Fitting a nanobody to a GLPGLI family protein

A methionine sits in a loop just ahead of a helix on our target, a GLPGLI family protein from Bacteroidota. That loop, the helix and the nearby strands offer a mix of greasy side chains, charges and backbone groups. The binder is a 117-residue nanobody with three recognition loops, CDR1 to CDR3. Every structure and outcome here is a computed prediction, untested by experiment.

Target sequence: MKNVCVALLILASTIIGNSQSLQRDNLLGIHVMDIQLNPGITLEDFSAFFVSKVIPEYEKYWIGLKGHLVKSVRGEYKDKLAVMWVFATEPTRDYYFNPDGTMNEREVIALKKVEKIEDELKTKFGSYSVEYKDDWVVK

Starting nanobody: QVQLVESGGGLVQAGDSLRLSCAASGRTDSIYYMGWFRQAPGKERERVASIILSINSTDYADSVKGRFTISRDNAKRTLYLQMNTLKPEDTAVYYCAAQDYRATLYWGQGTQVTVSS

The two are predicted to dock like this:
């Protein structure tokens, strides 16, 4: 019994470590995308690059940020893509913004770091814009 | 080094629409953020709508979602705010703002919007 409990805890730790489980107080932001594909490019091509290259670059430069590309399968935004950005906490996101909602220097520096990958996305796959929806805190 | 000039304010009736414009000039190549703010008498200035230019990301205050639309024309370096279904509580001085890569904040002079019942 003791060895079985230790094995289960180890497996649970490994599973949690490989999945990006939502935790209490995480801040979720949904950014609905409007995408204009380059000639001959599929949404699948765009999505694959966004997931494999663009999201990891953002995660590298914003402390405590994780990203997920999601697709609406029903409702007002059916078939649209969005990026779900998950900050560790609301203060972690607010580390990048002034109280009045303007960017601080940290946000501007981070945005500069992703310009190259954003330019590559646009040149090879397509342009996009995002509409910021609601922020959500995990309870 | 950045100059912002608002236009398009005025007196309108509740339910009307207005379009605000903000012409940017000077060293605009390093601008990463633009937005519309408003200040009613006796209240603090509040963000109305904003756009992060490098990623084309828009955000709105809850009180204006679905009624106001921020947009820009890169060729003319102009920021717009389309204000539909105006309410008396939208009465304020509206300011255009921009931030450069060092987060330096530039403000326009403001344009008055007055919404009567």
């Amino acid at each position: 019994m003791k060895n079985v409990c230790v094995a289960l805890l180890i497996l649970a730790s490994t599973i949690i470590g490989n999945s990006q489980s939502l935790q209490r107080d995480n801040l979720l932001g949904i950014h609905v995308m409007d995408i204009q594909l380059n000639p001959g490019i599929t949404l699948e091509d765009f999505s694959a690059f966004f997931v494999s290259k663009v999201i990891p670059e953002y995660e590298k430069y914003w402390i405590g940020l994780k990203g997920h590309l999601v697709k609406s399968v029903r409702g007002e935004y059916k078939d649209k893509l969005a990026v779900m950005w998950v900050f560790a906490t609301e203060p972690t996101r607010d580390y990048y913004f002034n109280p009045d909602g303007t960017m601080n220097e940290r946000e501007v520096i981070a945005l500069k770091k992703v310009e190259k990958i954003e330019d590559e996305l646009k040149t090879k796959f397509g342009s996009y814009s995002v509409e910021y929806k609601d922020d959500w805190v995990v309870k | 080094q950045v100059q912002l000039v608002e236009s398009g304010g005025g007196l309108v009736q509740a339910g009307d629409s207005l379009r605000l414009s903000c012409a940017a000039s000077g060293r605009t190549d390093s601008i990463y953020y633009m937005g519309w703010f408003r200040q009613a008498p006796g209240k603090e200035r509040e963000r109305v709508a904003s756009i992060i230019l490098s990623i084309n990301s828009t955000d709105y205050a809850d009180s204006v979602k679905g009624r106001f639309t921020i947009s820009r024309d890169n060729a003319k370096r102009t920021l717009y705010l389309q204000m539909n279904t105006l309410k008396p509580e939208d009465t304020a001085v509206y300011y255009c703002a921009a931030q450069d890569y060092r987060a330096t904040l530039y403000w326009g002079q403001g344009t008055q919007v007055t919404v009567s019942s």

Numbering runs sequentially along each chain, without an antibody scheme. Replacements are always in the binder, and each variant is compared with its parent, the best design so far.

Problem: How does p.Asn56Tyr, in CDR2, look for binding?

Solution: Poor; predicted binding deteriorates. A small amide becomes a bulky aromatic ring, but neither design can be placed reliably on the target, so no contact explains the loss. The starting design remains the parent.

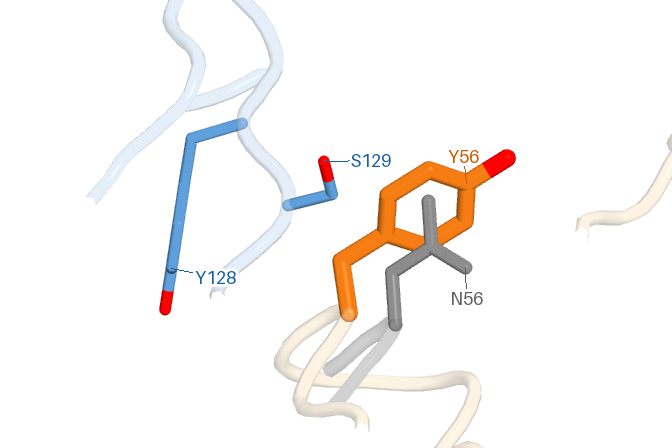
The p.Asn56Tyr replacement beside target Tyr128 and Ser129, with the old side chain gray, the new one orange and target residues blue. Each close-up shows one of several predicted models, with close polar atoms joined by dashes; only those that persist from model to model count as bonds in the text.

Problem: True or false: compared with the parent, p.Ile55Tyr in CDR2 changes predicted binding very little.

Solution: False; modelled binding deteriorates. A branched hydrocarbon gives way to a larger, hydroxyl-bearing ring, again with no trustworthy complex to interpret. The binder keeps Ile55.

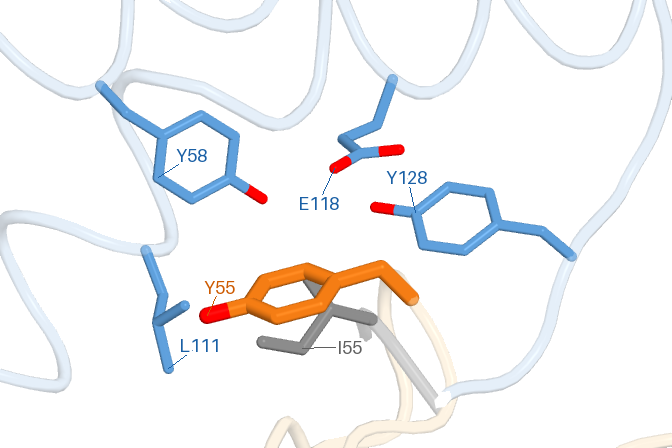
The p.Ile55Tyr replacement with target Tyr58, Leu111, Glu118 and Tyr128.

Problem: Would the CDR3 variant p.Tyr101Phe be expected to bind less well than the parent?

Solution: No; better binding is expected. With one hydroxyl removed, the nanobody now takes up a definite position. Its Phe101 only grazes target Val108, so shedding an awkward polar group may matter more than any new contact. This variant becomes the parent.

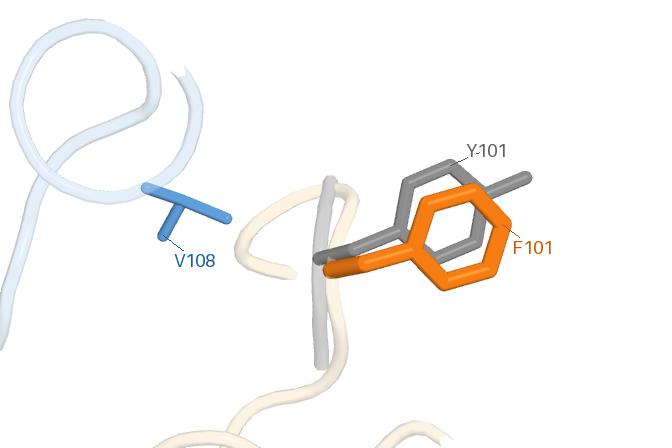
The p.Tyr101Phe replacement beside target Val108.

Problem: Is the CDR2 variant p.Ile52Thr/p.Ser57Gly worth pursuing?

Solution: No, it is predicted to bind worse. In the parent, Ile52 rests against target Met103 and Leu111, while Ser57 brushes target His31 and Val130. The variant's placement is uncertain. Threonine offers less hydrophobic surface and glycine loosens the backbone, so either could be responsible. Neither is kept.

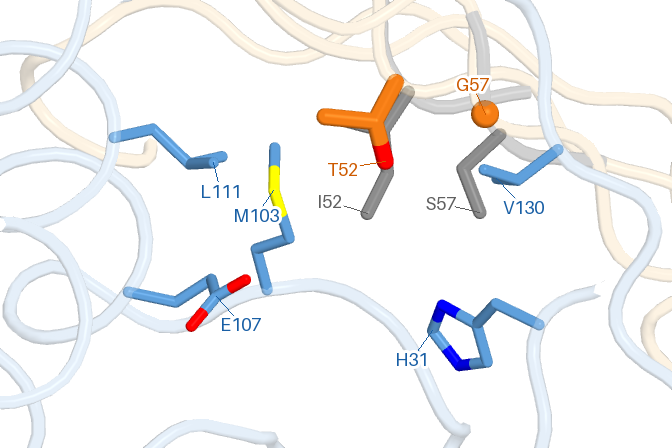
The p.Ile52Thr/p.Ser57Gly replacements with target His31, Met103, Leu111 and Val130.

Problem: How does p.Asp100Trp/p.Ala103Arg, in CDR3, look for binding?

Solution: Very poor; predicted binding falls sharply. The parent's Asp100 skims target Val108, and its Ala103 sits against target Glu105. Arginine might seem a natural partner for glutamate, yet the variant has no convincing fit. Crowding by either large side chain is a plausible cause, and both are dropped.

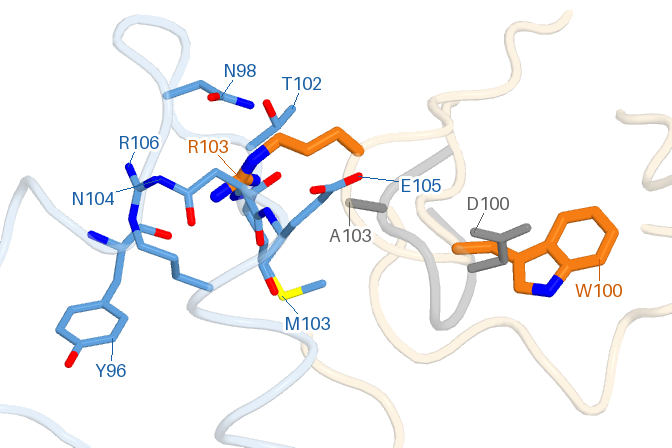
The p.Asp100Trp/p.Ala103Arg variant laid onto the parent's pose, near target Thr102, Met103, Asn104 and Glu105.

Problem: True or false: p.Asp59Asn in CDR2 changes predicted binding very little.

Solution: False; computed binding is far worse. Binder Asp59 lies against target Tyr132, and with asparagine the complex is no longer well defined. The two side chains are almost the same size, which points to charge or hydrogen bonding, though this contact alone cannot say how. The aspartate stays.

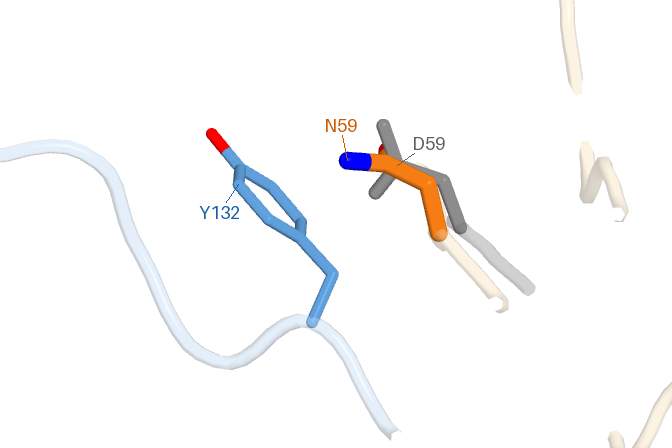
The p.Asp59Asn replacement beside target Tyr132.

Problem: Would the CDR3 variant p.Phe101Gln be expected to bind less well than the parent?

Solution: No; better binding is predicted. Glutamine keeps the light touch on target Val108 and also brushes target Lys112, a neighbor that may prefer an amide to a ring. Elsewhere, binder Tyr32 gains packing against target Val108.

There are apparent costs too. Binder Asp62 approaches the like-charged target Asp134, and the binder's framework residues Phe37 and Arg47 lose contact with target Thr102 and Gly101, respectively. These mixed changes only partly explain the gain, but the variant becomes the parent.

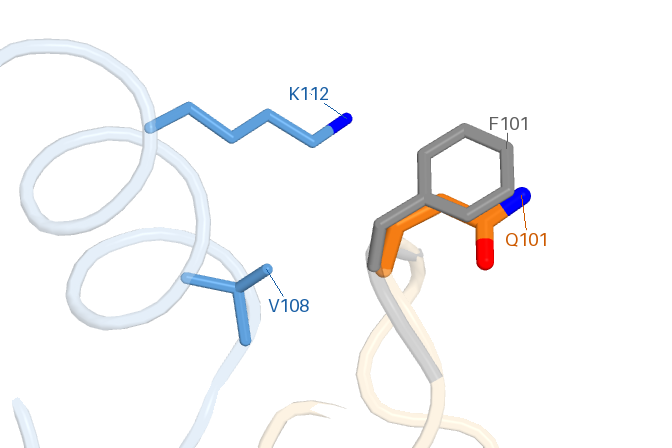
The p.Phe101Gln replacement with target Val108 and Lys112.

Problem: Is the CDR2 variant p.Ile55Met worth pursuing?

Solution: No, it is expected to bind far worse. Binder Ile55 leans on target Leu111, whereas the methionine variant finds no dependable position. Methionine is also hydrophobic, but longer and more flexible, so shape seems to matter here. Isoleucine is retained.

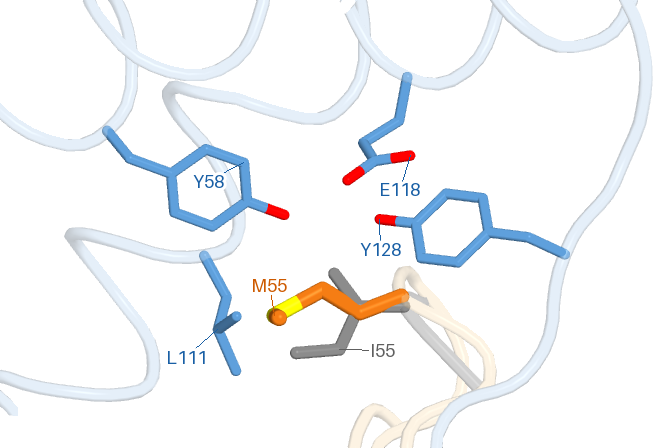
The p.Ile55Met replacement with target Tyr58, Leu111, Glu118 and Tyr128.

Problem: How does p.Gln101Gly, in CDR3, look for binding?

Solution: Promising; predicted binding improves. Glutamine's glancing contacts with target Val108 and Lys112 give way to a hydrogen bond from the binder's backbone to that lysine. Binder Asn56 also gains a hydrogen bond to the backbone of target Tyr128, and binder Asp62 no longer sits close to target Asp134. Glycine may let the loop settle as tyrosine, phenylalanine and glutamine cannot. It is carried forward.

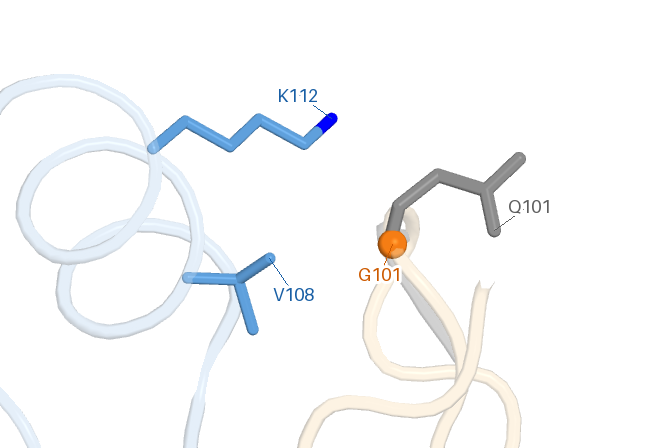
The p.Gln101Gly replacement with target Val108 and Lys112.

Problem: True or false: p.Ile55Thr in CDR2 changes predicted binding very little.

Solution: False; modelled binding deteriorates greatly. In this parent, Ile55 nestles among target Tyr58, Leu111 and Glu118. Threonine keeps the branch but is smaller and polar, and the placement becomes uncertain. Together with the tyrosine and methionine results, this suggests a need for both compact shape and hydrophobicity. The parent stands.

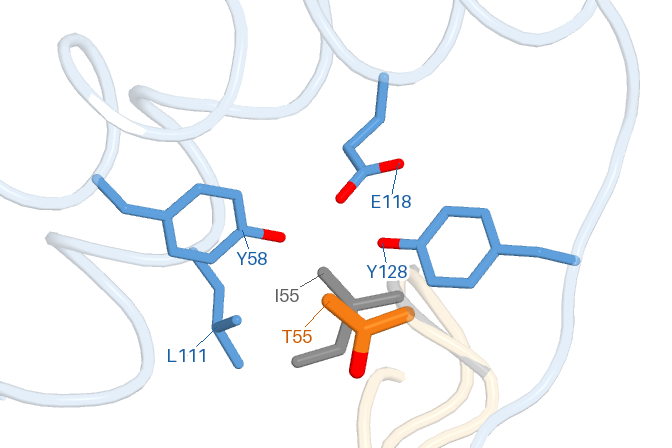
The p.Ile55Thr replacement with target Tyr58, Leu111, Glu118 and Tyr128.

Problem: Would p.Ile31Leu/p.Ser54Leu, spanning CDR1 and CDR2, be expected to bind less well than the parent?

Solution: No; it is predicted to bind better. Binder Ser54 scarcely reaches target Leu111 and Glu118, while leucine presses against both and against target Glu115. Glutamates have hydrocarbon stems below their charged tips, which can suit a greasy neighbor.

Binder Ile55 meanwhile trades target Leu111 for Tyr128, binder Ile52 leaves target Met103, and binder Asn56 loses its hydrogen bond to target Tyr128. Binder position 31 makes no lasting contact either way, but neither replacement is tested alone, so the credit belongs to the pair. Both enter the parent.

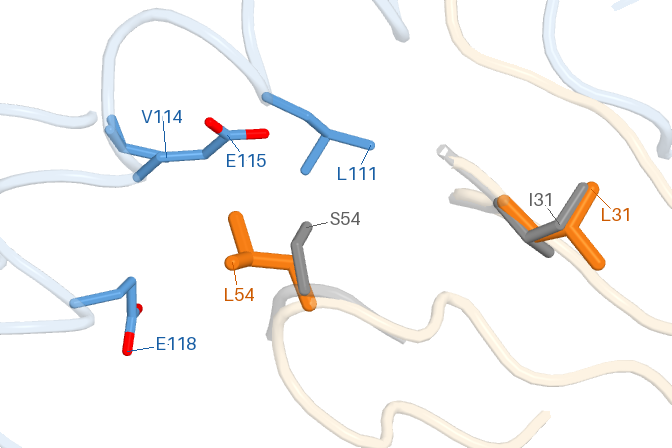
The p.Ile31Leu/p.Ser54Leu replacements with target Leu111, Val114, Glu115 and Glu118.

Problem: Is p.Tyr33Ile/p.Ile55Phe, also spanning CDR1 and CDR2, worth pursuing?

Solution: No, it is predicted to bind far worse. The parent's Tyr33 covers target Thr102 and Met103, and its Ile55 meets target Glu118 and Tyr128. The variant cannot be positioned with confidence. Losing a ring at one site, adding one at the other, or both could spoil the fit. The pair is discarded.

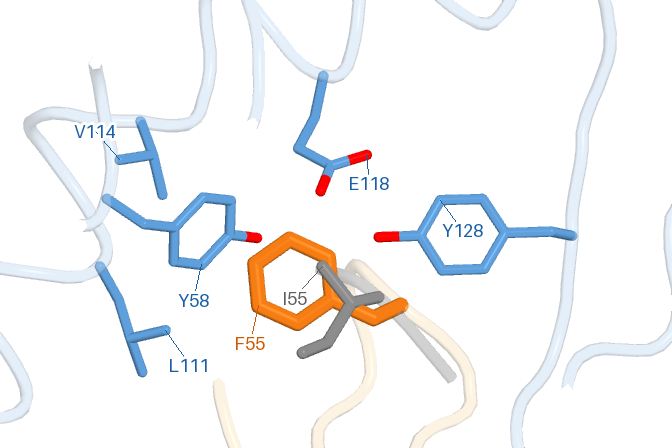
The p.Ile55Phe replacement with target Tyr58, Leu111, Val114, Glu118 and Tyr128.

Problem: How does p.Gln99Leu, in CDR3, look for binding?

Solution: Very poor; computed binding drops steeply. Binder Gln99 both lies against target Met103 and hydrogen-bonds to its backbone. Leucine's side chain cannot make that bond, which may be why no reliable complex emerges. The glutamine stays.

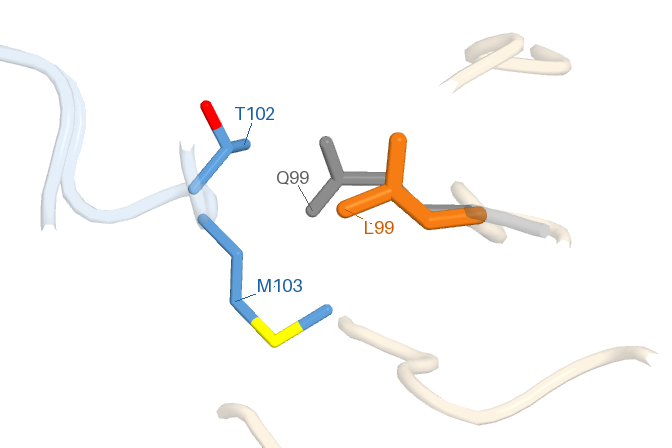
The p.Gln99Leu variant laid onto the parent's pose, beside target Thr102 and Met103.

Problem: True or false: p.Tyr32Gly in CDR1 changes modelled binding very little.

Solution: False; predicted binding is much weaker. Binder Tyr32 spreads across target Val108, Leu111, Lys112 and Glu115, and hydrogen-bonds to that glutamate. Glycine manages only a faint contact with target Met103. Binder Ile52 regains packing against the same methionine, apparently too little to offset uncovering the helix. Tyrosine is kept.

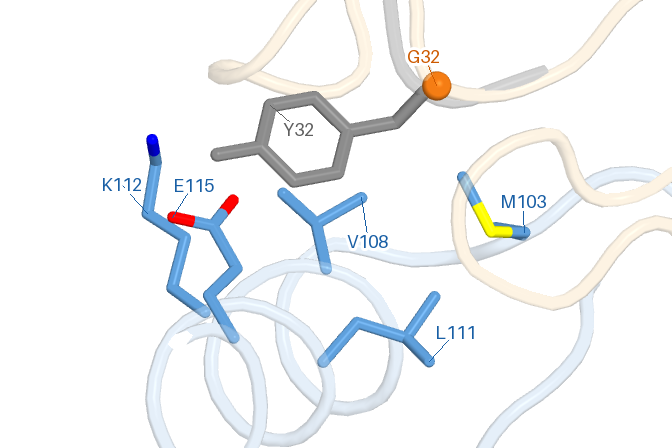
The p.Tyr32Gly replacement with target Met103, Val108, Leu111, Lys112 and Glu115.

Problem: Would the CDR2 variant p.Thr58Gly be expected to bind less well than the parent?

Solution: No, comparable binding is predicted. Binder Thr58 pairs backbone to backbone with target Val130 and Tyr132. Glycine keeps the first link and loses the second, while binder Tyr33 gains a hydrogen bond to the backbone of target Gly101. The side chain probably matters little where the backbone does the work. With no clear gain, the parent is unchanged.

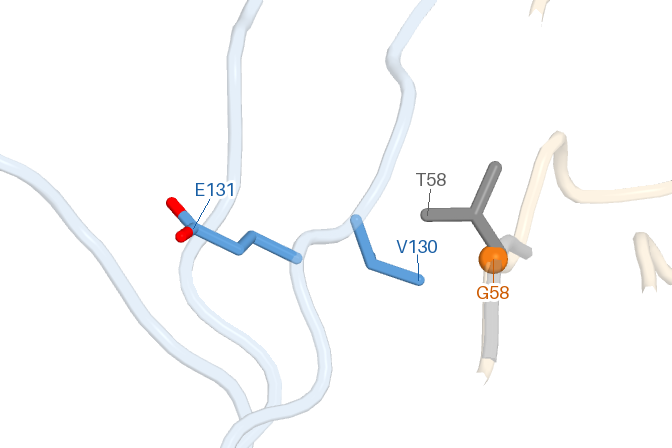
The p.Thr58Gly replacement with target Val130 and Glu131.

The best design overall is p.Ile31Leu/p.Ser54Leu/p.Tyr101Gly. It is predicted to bind far better than the start, with a confidently modelled interface.

Final nanobody: QVQLVESGGGLVQAGDSLRLSCAASGRTDSLYYMGWFRQAPGKERERVASIILLINSTDYADSVKGRFTISRDNAKRTLYLQMNTLKPEDTAVYYCAAQDGRATLYWGQGTQVTVSS

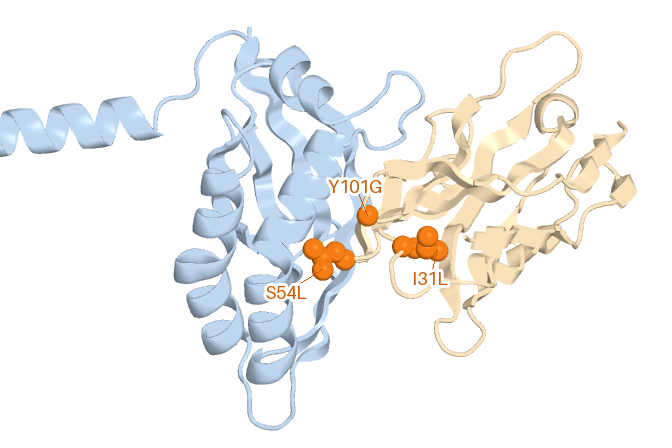
The final complex, with the target pale blue, the binder pale orange and side chains that differ from the start as orange spheres.

What does this target want? Along its helix, the predictions favor broad packing around target Leu111: binder Tyr32 with its ring and hydrogen bond, alongside the branched hydrophobic Ile52, Leu54 (tested only with Leu31) and Ile55. At binder position 101 they favor glycine, whose backbone reaches target Lys112.

At the loop bearing target Met103, they favor the binder's aromatic Tyr33 and hydrogen-bonding Gln99, with binder Phe37, Arg47 and Leu105 adding contacts in the final model. Along the target's strand, binder positions 56 and 58 supply backbone hydrogen bonds, binder Asp59 meets target Tyr132, and binder Lys65 forms a salt bridge with target Asp134.

The predictions argue against stripping the ring from binder position 32, the amide from 99 or the charge from 59. They also disfavor aromatic, flexible or polar replacements at 55, tyrosine at 56, and shrinking 52 and 57 or enlarging 100 and 103 as pairs.